The target is an SCP-2 family sterol carrier protein from Marinomonas.

Target sequence: MSEAKAVFESMLARFDADEADDMEAVFQFDLDDDSNYHLSINEGKCAMAEGEHDDPTVTLSMDLDTLKDVMSGELDGMAAFMQGKIRADGDIMLATKLTQIFPQ

Starting minibinder: GYTLEEALRAARFVRELMEQMGEDRAEEFYRLFSPEDLDMLEEVIERLEREEEDEEARRLAREAREFLREVREVQRRRNQ

In silico complex, binder last:
């Protein structure tokens, strides 16, 4: 099991269905140094899969350490974007909600 | 602080969010970001407007600064 898979499994376990109420969205994570994953949200549920989704709502590109730092709260998400550690393509409003949907 | 390259990324980020937001975009932006994030954005945007030589980048910074002023007006009303 890749280290990235364990990170995404932890995020999934912390998924906040109330924050994602009525949400229909797909987060595609393109990791520079590991396998890619996507998290699909529909009807208050979130599903994880490895690979490339055909129609993601937002694609977030970063290395695994950046993902871990942002999701743990050690790195502010805005700071990560400004530093170029995270690149987002698509619905960037959805990207700003990442740590609310998947809290620490 | 931040480099001019990082300030430019911040300004582009603000612009992209503005384009995705509806008619109440200052209210929406205020709800998304902490006061500390707003302070950081204002600082880097003002620096970009002051120091950047590229005309398009300076225009972007002015637009972002004007929008952030609207966001601060929302903050002021909410804190009264």

All structures and binding outcomes here are computed predictions, not laboratory measurements.

Q: Round 1 makes R9K/D37S in the starting binder, the initial baseline. R9 hydrogen-bonds to the backbone of target M82 and rests against target M82 and G84, while D37 sits near the like-charged target D76. Is the variant predicted to be the better binder?

A: No, it is predicted to be far worse, and the baseline stands. No reliable complex emerges. Lysine may not reproduce arginine's contacts, but its effect cannot be separated from that of D37S.

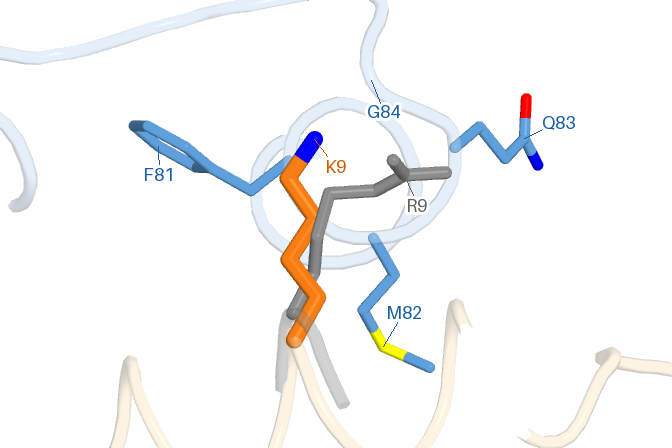
R9K near target F81, M82, Q83 and G84, with the old side chain gray, the new one orange and target residues blue. Throughout, dashed lines are the polar contacts of just the one model drawn; the text follows the consensus of the predictions, so the two can differ.

Q: Round 2 tries R9T/E16W/L17A in helix 1. R9 meets target M82 and G84, E16 touches target I92, and L17 covers target I92 and M93. True or false: these mutations would cost predicted binding.

A: True, much predicted binding is lost, and the binder has no dependable placement. Shortening R9 and L17 plausibly removes support from two target patches at once.

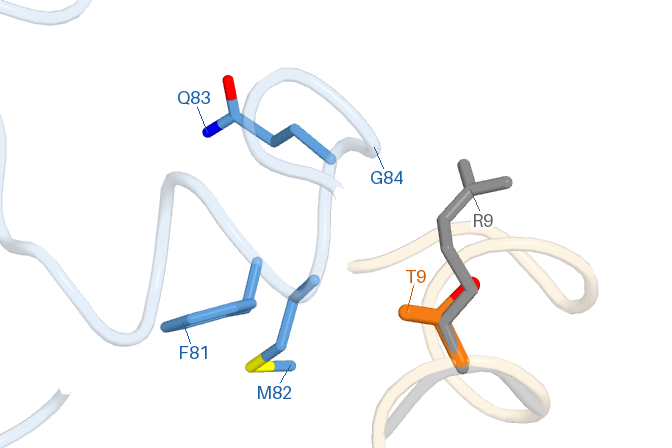
R9T beside target residues F81 to G84.

Q: Round 3 tries E6K/R9W. E6 lies against target M82 and Q83, next to where R9 bonds to the target backbone. If these were the only differences from the baseline, would predicted binding remain the same?

A: No, it is predicted to decrease. The pose is uncertain, so either the charge reversal or the bulky tryptophan could be responsible.

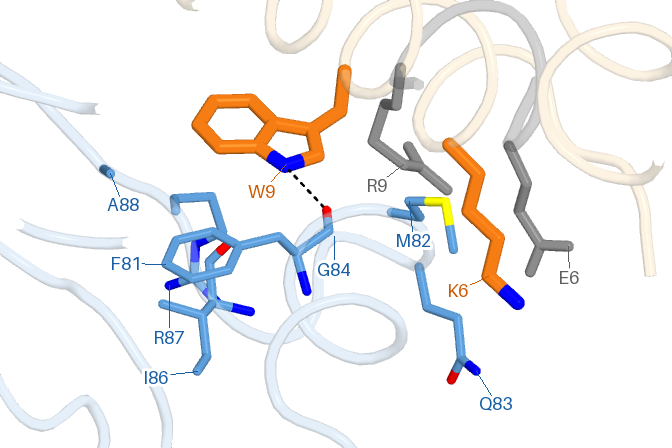
R9W and E6K with target residues including M82, Q83, G84 and R87.

Q: Round 4 tries E6G/E16P/L41K. E6 contacts target M82 and Q83, E16 meets target I92, and L41 in helix 3 leans on target M78. Do the mutations tighten or loosen the modelled complex?

A: They loosen the modelled complex greatly, leaving no trustworthy pose. Glycine and proline may destabilize helix 1, while lysine brings a charge to a nonpolar contact.

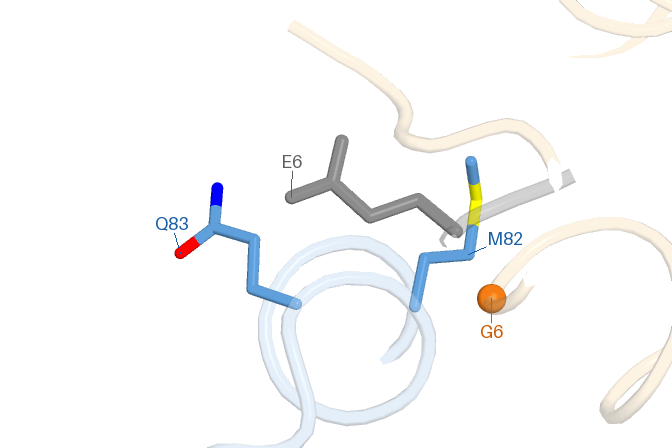
E6G near target M82 and Q83, with the variant laid onto the earlier design's pose.

Q: Round 5 tries E6R/Q20M/M40G. E6 touches target M82 and Q83, Q20 in helix 1 hydrogen-bonds to the backbone of target G90, I92 and M93, and M40 in helix 3 covers target M78 and M82. Does this help or hurt predicted binding?

A: It hurts predicted binding badly, and the new contacts cannot be assigned. Methionine lacks glutamine's hydrogen-bonding amide and glycine has no side chain to pack, so both may contribute.

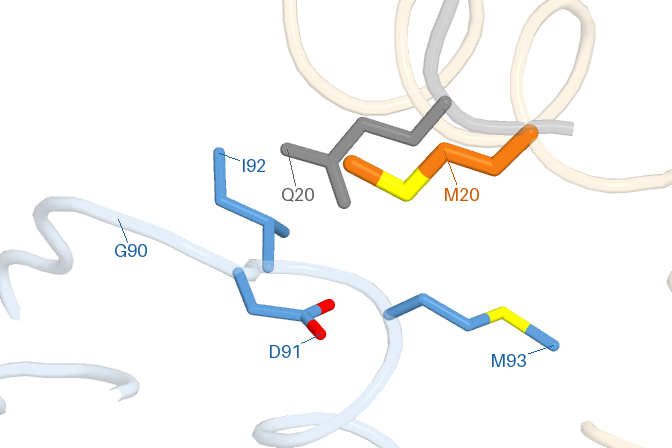
Q20M beside target G90, D91, I92 and M93.

Q: Round 6 tries M21L/F33Q in the binder's loops. M21 rests on target M93, and F33 on target M78. Is this variant predicted to be the better binder?

A: Yes, it is predicted to be better and becomes the baseline. L21 keeps the contact with target M93, Q33 only grazes target M78 and T96, and binder L32 now meets target K97. The less flexible leucine may suit its nonpolar neighbor, but neither mutation is tested alone.

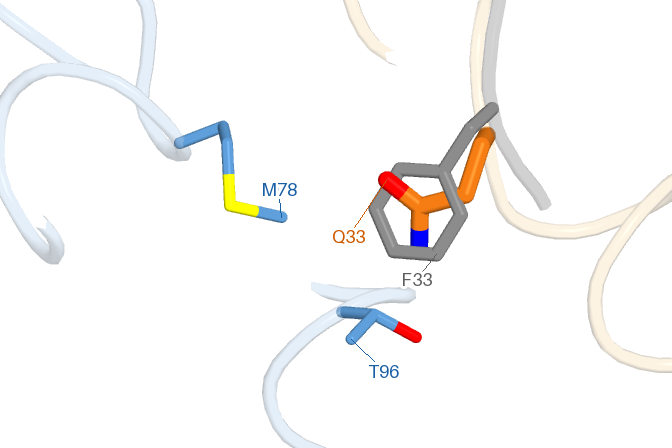
F33Q with target M78 and T96.

Q: Round 7 tries F13M/E16Y/L41Y. F13 in helix 1 nestles among target M78, F81, I92 and T96, E16 now just brushes target I92, and L41 meets target M78. True or false: predicted binding would suffer.

A: True, predicted binding falls sharply, with no convincing pose. The F13 ring may be needed to fill this largely hydrophobic patch, and the tyrosines could add crowding.

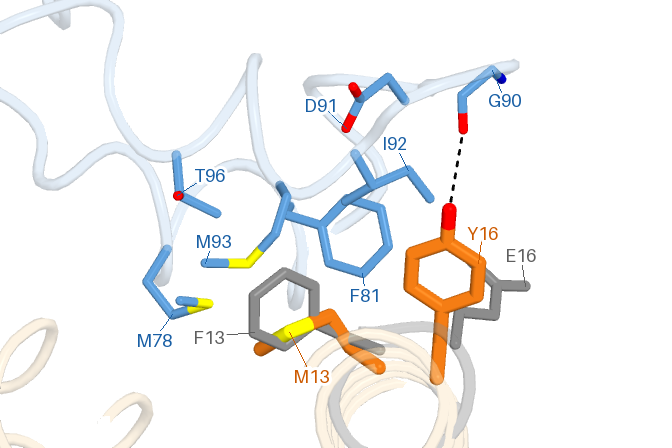
F13M and E16Y with target residues including M78, F81, I92 and T96.

Q: Round 8 tries R9Y/A10I. R9 bonds to the backbone of target M82, and its small neighbor A10 fits against that same residue. With only these differences, would predicted binding stay the same?

A: No, it is predicted to drop steeply. The binder cannot be placed reliably, but isoleucine may be too large for position 10, and tyrosine gives up arginine's charge and flexibility.

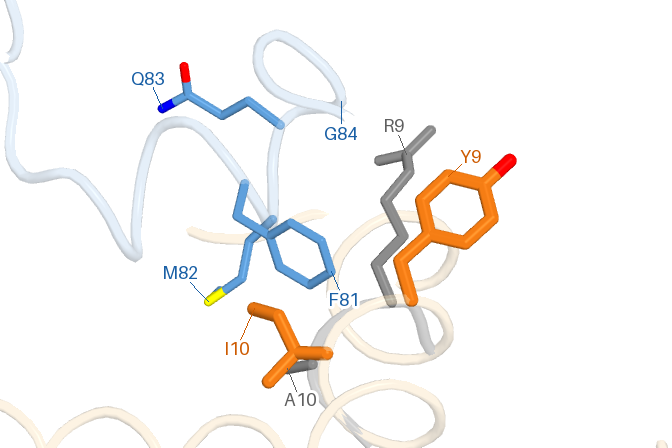
R9Y and A10I near target F81 to G84, with the variant laid onto the earlier design's pose.

Q: Round 9 tries Y2S/L17V. Y2, in the binder's opening loop, touches target M82, and L17 spans target I92 and M93. Does the modelled complex tighten or loosen?

A: The modelled complex loosens. S2 makes no lasting contact, and V17 keeps target M93 but loses I92. Binder Q20 also loses target D91, and binder V44 loses target M82. The smaller side chains probably bury less nonpolar surface.

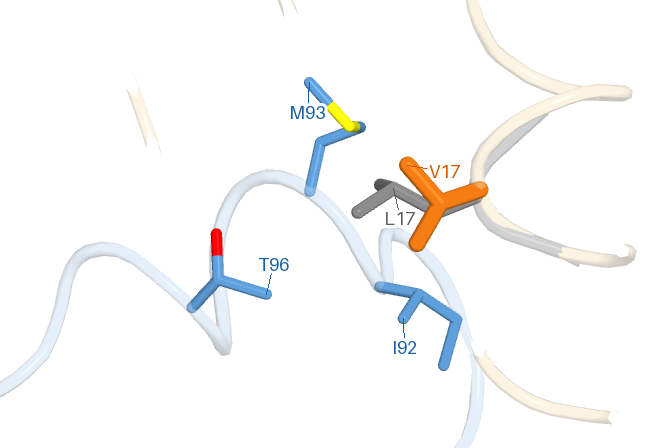
L17V beside target I92, M93 and T96.

Q: Round 10 tries E6L/A10E/Q33L. E6 meets target M82 and Q83, A10 sits against target M82, and Q33 skims target M78 and T96. Is this expected to help or hurt?

A: It is expected to hurt greatly, and no clear binding arrangement appears. One plausible cause is forcing a larger, charged glutamate against the target's methionine.

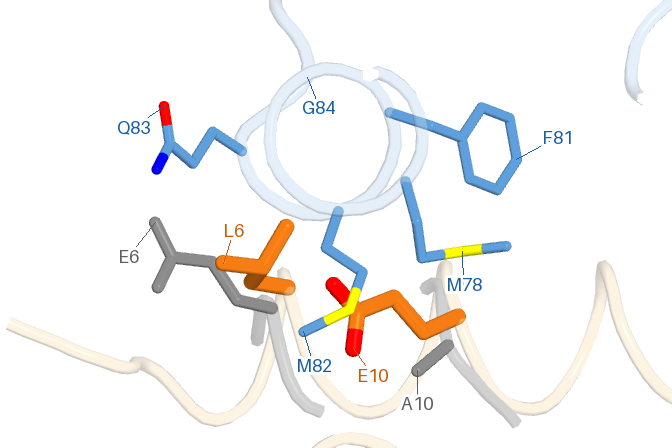
A10E and E6L near target M78, M82 and Q83, with the variant laid onto the earlier design's pose.

Q: Round 11 tries F13Y/Q20W/M40I. F13 contacts target M78, F81, I92 and T96, Q20 bonds to the target backbone at G90, I92 and M93, and M40 covers target M78 and M82. Is the variant predicted to bind better?

A: No, it is predicted to bind far worse. Y13 retains only target M78 and F81, W20 lies on target G90, D91 and M93 without the hydrogen bonds, and I40 scarcely reaches target M82. These combined losses probably explain the drop.

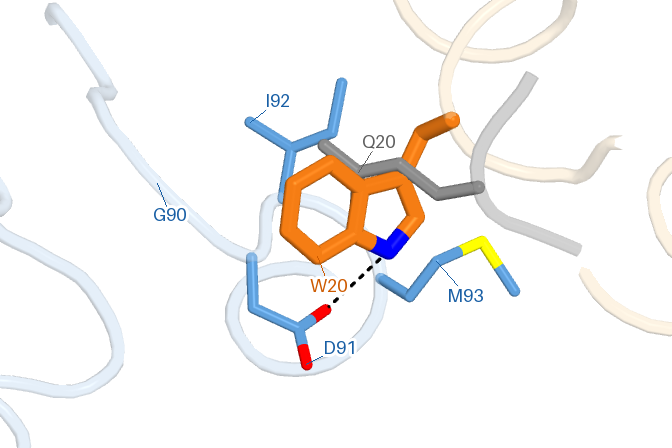
Q20W with target residues G90 to M93.

Q: Round 12 tries E51D/Q75E. Neither E51, in a binder loop, nor Q75, in binder helix 4, touches the target consistently. True or false: the pair would cost predicted binding.

A: True, and the predicted loss is large. The new residues make no steady contact either, yet binder E6, R9 and L41 lose their packing against target Q83, M82 and M78, respectively. The contacts do not explain how the effect reaches the interface.

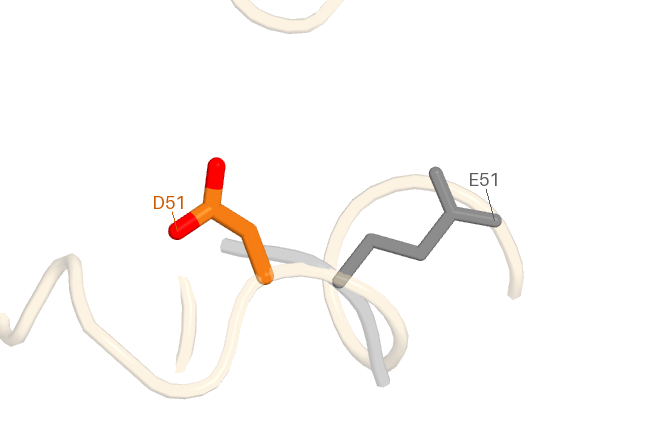
E51D, with the old binder laid onto the new pose and no target residue close enough to draw.

Q: Round 13 tries E28A/R78E. E28 in helix 2 lightly brushes target M93, and binder R78 in helix 4 has no stable target contact. If nothing else changed, would predicted binding remain the same?

A: Yes, it is predicted to stay about the same, and the baseline is kept. Neither new residue engages the target, suggesting that the light touch of E28 contributes little.

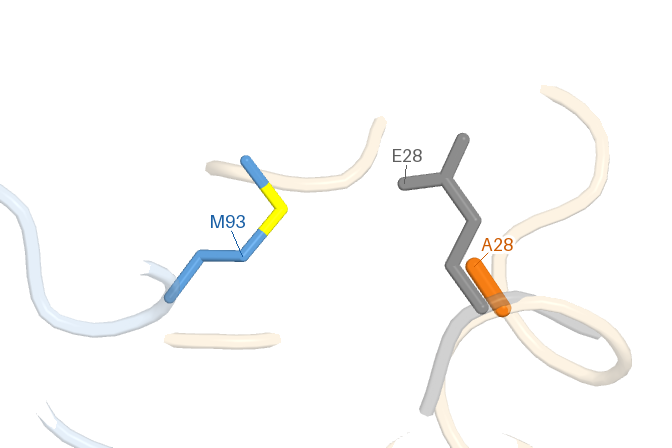
E28A with target M93.

Q: Round 14 tries E16R/Q20E. E16 grazes target I92, while Q20 bonds to the backbone of target G90, I92 and M93. Does this tighten or loosen the computed complex?

A: It loosens the computed complex. R16 settles against target I92 and binder R9 gains target F81, but E20 loses the hydrogen bonds and hardly touches target I92 and M93. Glutamate has glutamine's shape without its hydrogen-bond donor, a loss that likely outweighs the added packing.

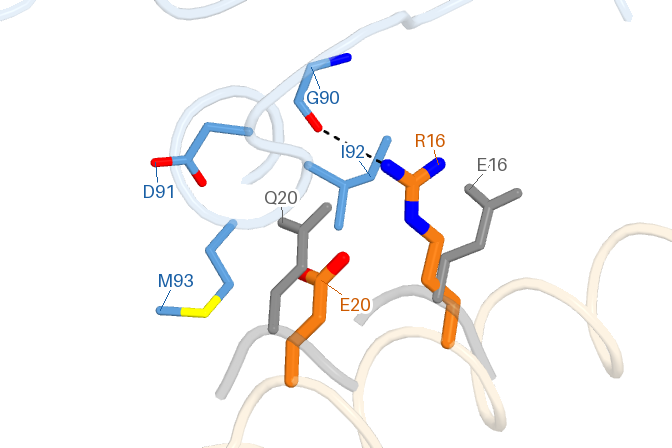
Q20E and E16R beside target G90, D91, I92 and M93.

Q: Round 15 tries R9M/Q20D. Both original residues hydrogen-bond to the target backbone, R9 at M82 and Q20 at G90, I92 and M93. Does the pair help or hurt predicted binding?

A: It hurts predicted binding severely, leaving the pose unresolved. Neither methionine nor the short, charged aspartate is likely to replace those bonds.

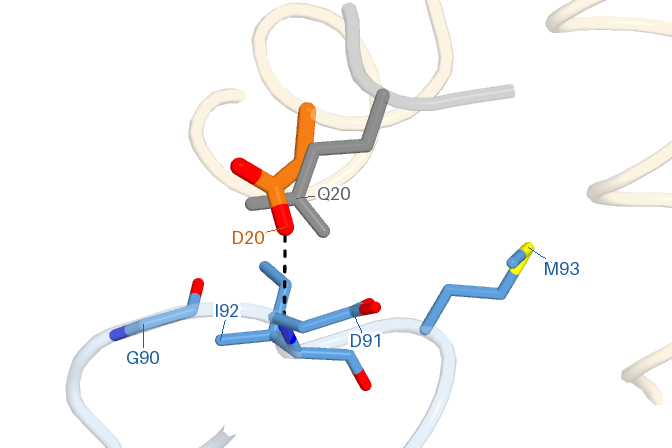
Q20D near target residues G90 to M93.

Q: Round 16 tries Y2F/A10G. Both Y2 and A10 rest against target M82. Is this variant predicted to be the better binder?

A: Yes, it is predicted to be better, and both mutations join the baseline. F2 contacts target A79, M82 and Q83, while G10 only brushes target M82 and binder V44 loses contact with it. The more hydrophobic ring may pack better, and glycine may leave extra room, though their contributions are not separated.

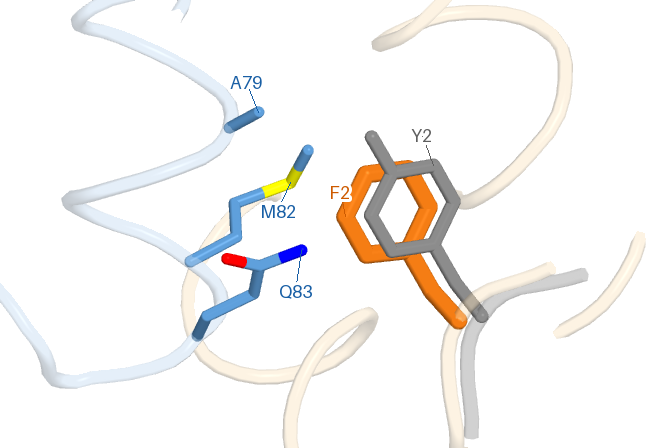
Y2F with target A79, M82 and Q83.

Q: Round 17 tries E16K/Q33F/D37H. E16 skims target I92, Q33 grazes target M78 and T96, and D37 in helix 3 touches target M78 close to the negative target D76. True or false: these mutations would cost predicted binding.

A: False; the variant gains predicted binding and becomes the baseline. K16 forms a salt bridge with target D89, bonds to the backbone of target A88 and lies against target I92. The restored F33 covers target M78 and M82. H37 hydrogen-bonds to target D76 and contacts target M78, A79 and M82.

Elsewhere, binder R9 gains target R87, binder F29 and L41 gain target M82, and binder F13 loses target M78. Replacing two acidic residues with partners for the target's aspartates probably helps, but no single mutation can take the credit.

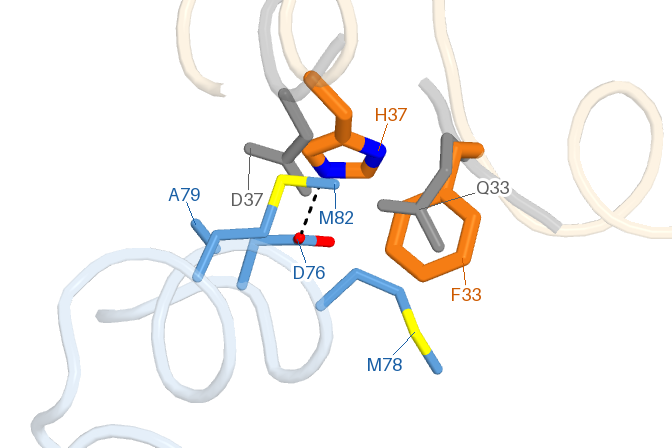
D37H and Q33F near target D76, M78, A79 and M82, with the old binder laid onto the new pose.

Q: Which design is the best overall?

A: The round 17 design, carrying Y2F/A10G/E16K/M21L/D37H, is predicted to bind far better than the start, with a confidently modelled interface.

Its sequence: GFTLEEALRGARFVRKLMEQLGEDRAEEFYRLFSPEHLDMLEEVIERLEREEEDEEARRLAREAREFLREVREVQRRRNQ

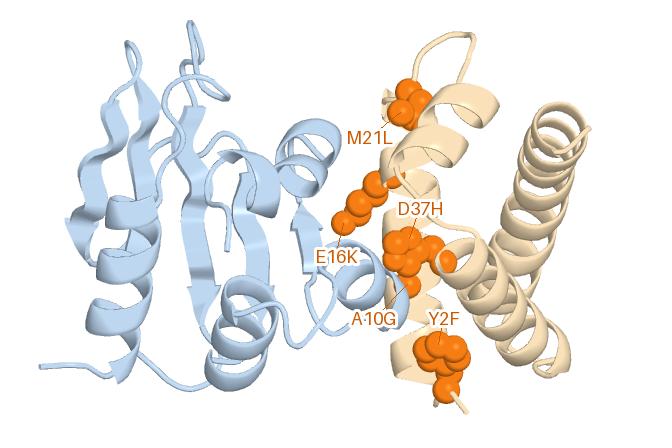
The whole final complex, with the target pale blue, the binder pale orange and side chains that differ from the start as orange spheres.

Q: What does this target want from a binder?

A: The predictions favor nonpolar cover for two patches. Binder F13, L17 and L21 cover target F81, I92 and M93, while binder F2, F29, F33, M40 and L41 gather around target M78, A79, M82 and Q83. Binder position 33 seems adaptable, since improved designs carry either glutamine or phenylalanine.

Around these patches, they favor specific polar partners: binder Q20 for the target backbone at G90, I92 and M93, binder K16 for target D89, and binder H37 for target D76. They also favor keeping binder R9, as every variant replacing it fares worse, although in the final complex it lacks its backbone bond and sits near the like-charged target R87.

The predictions argue against anything larger than alanine at binder position 10, shortening L17, replacing F13 or M40, and giving up the Q20 amide. Each of these lessons is inferred from mutations made in combination, and even changes away from the interface can cost predicted binding.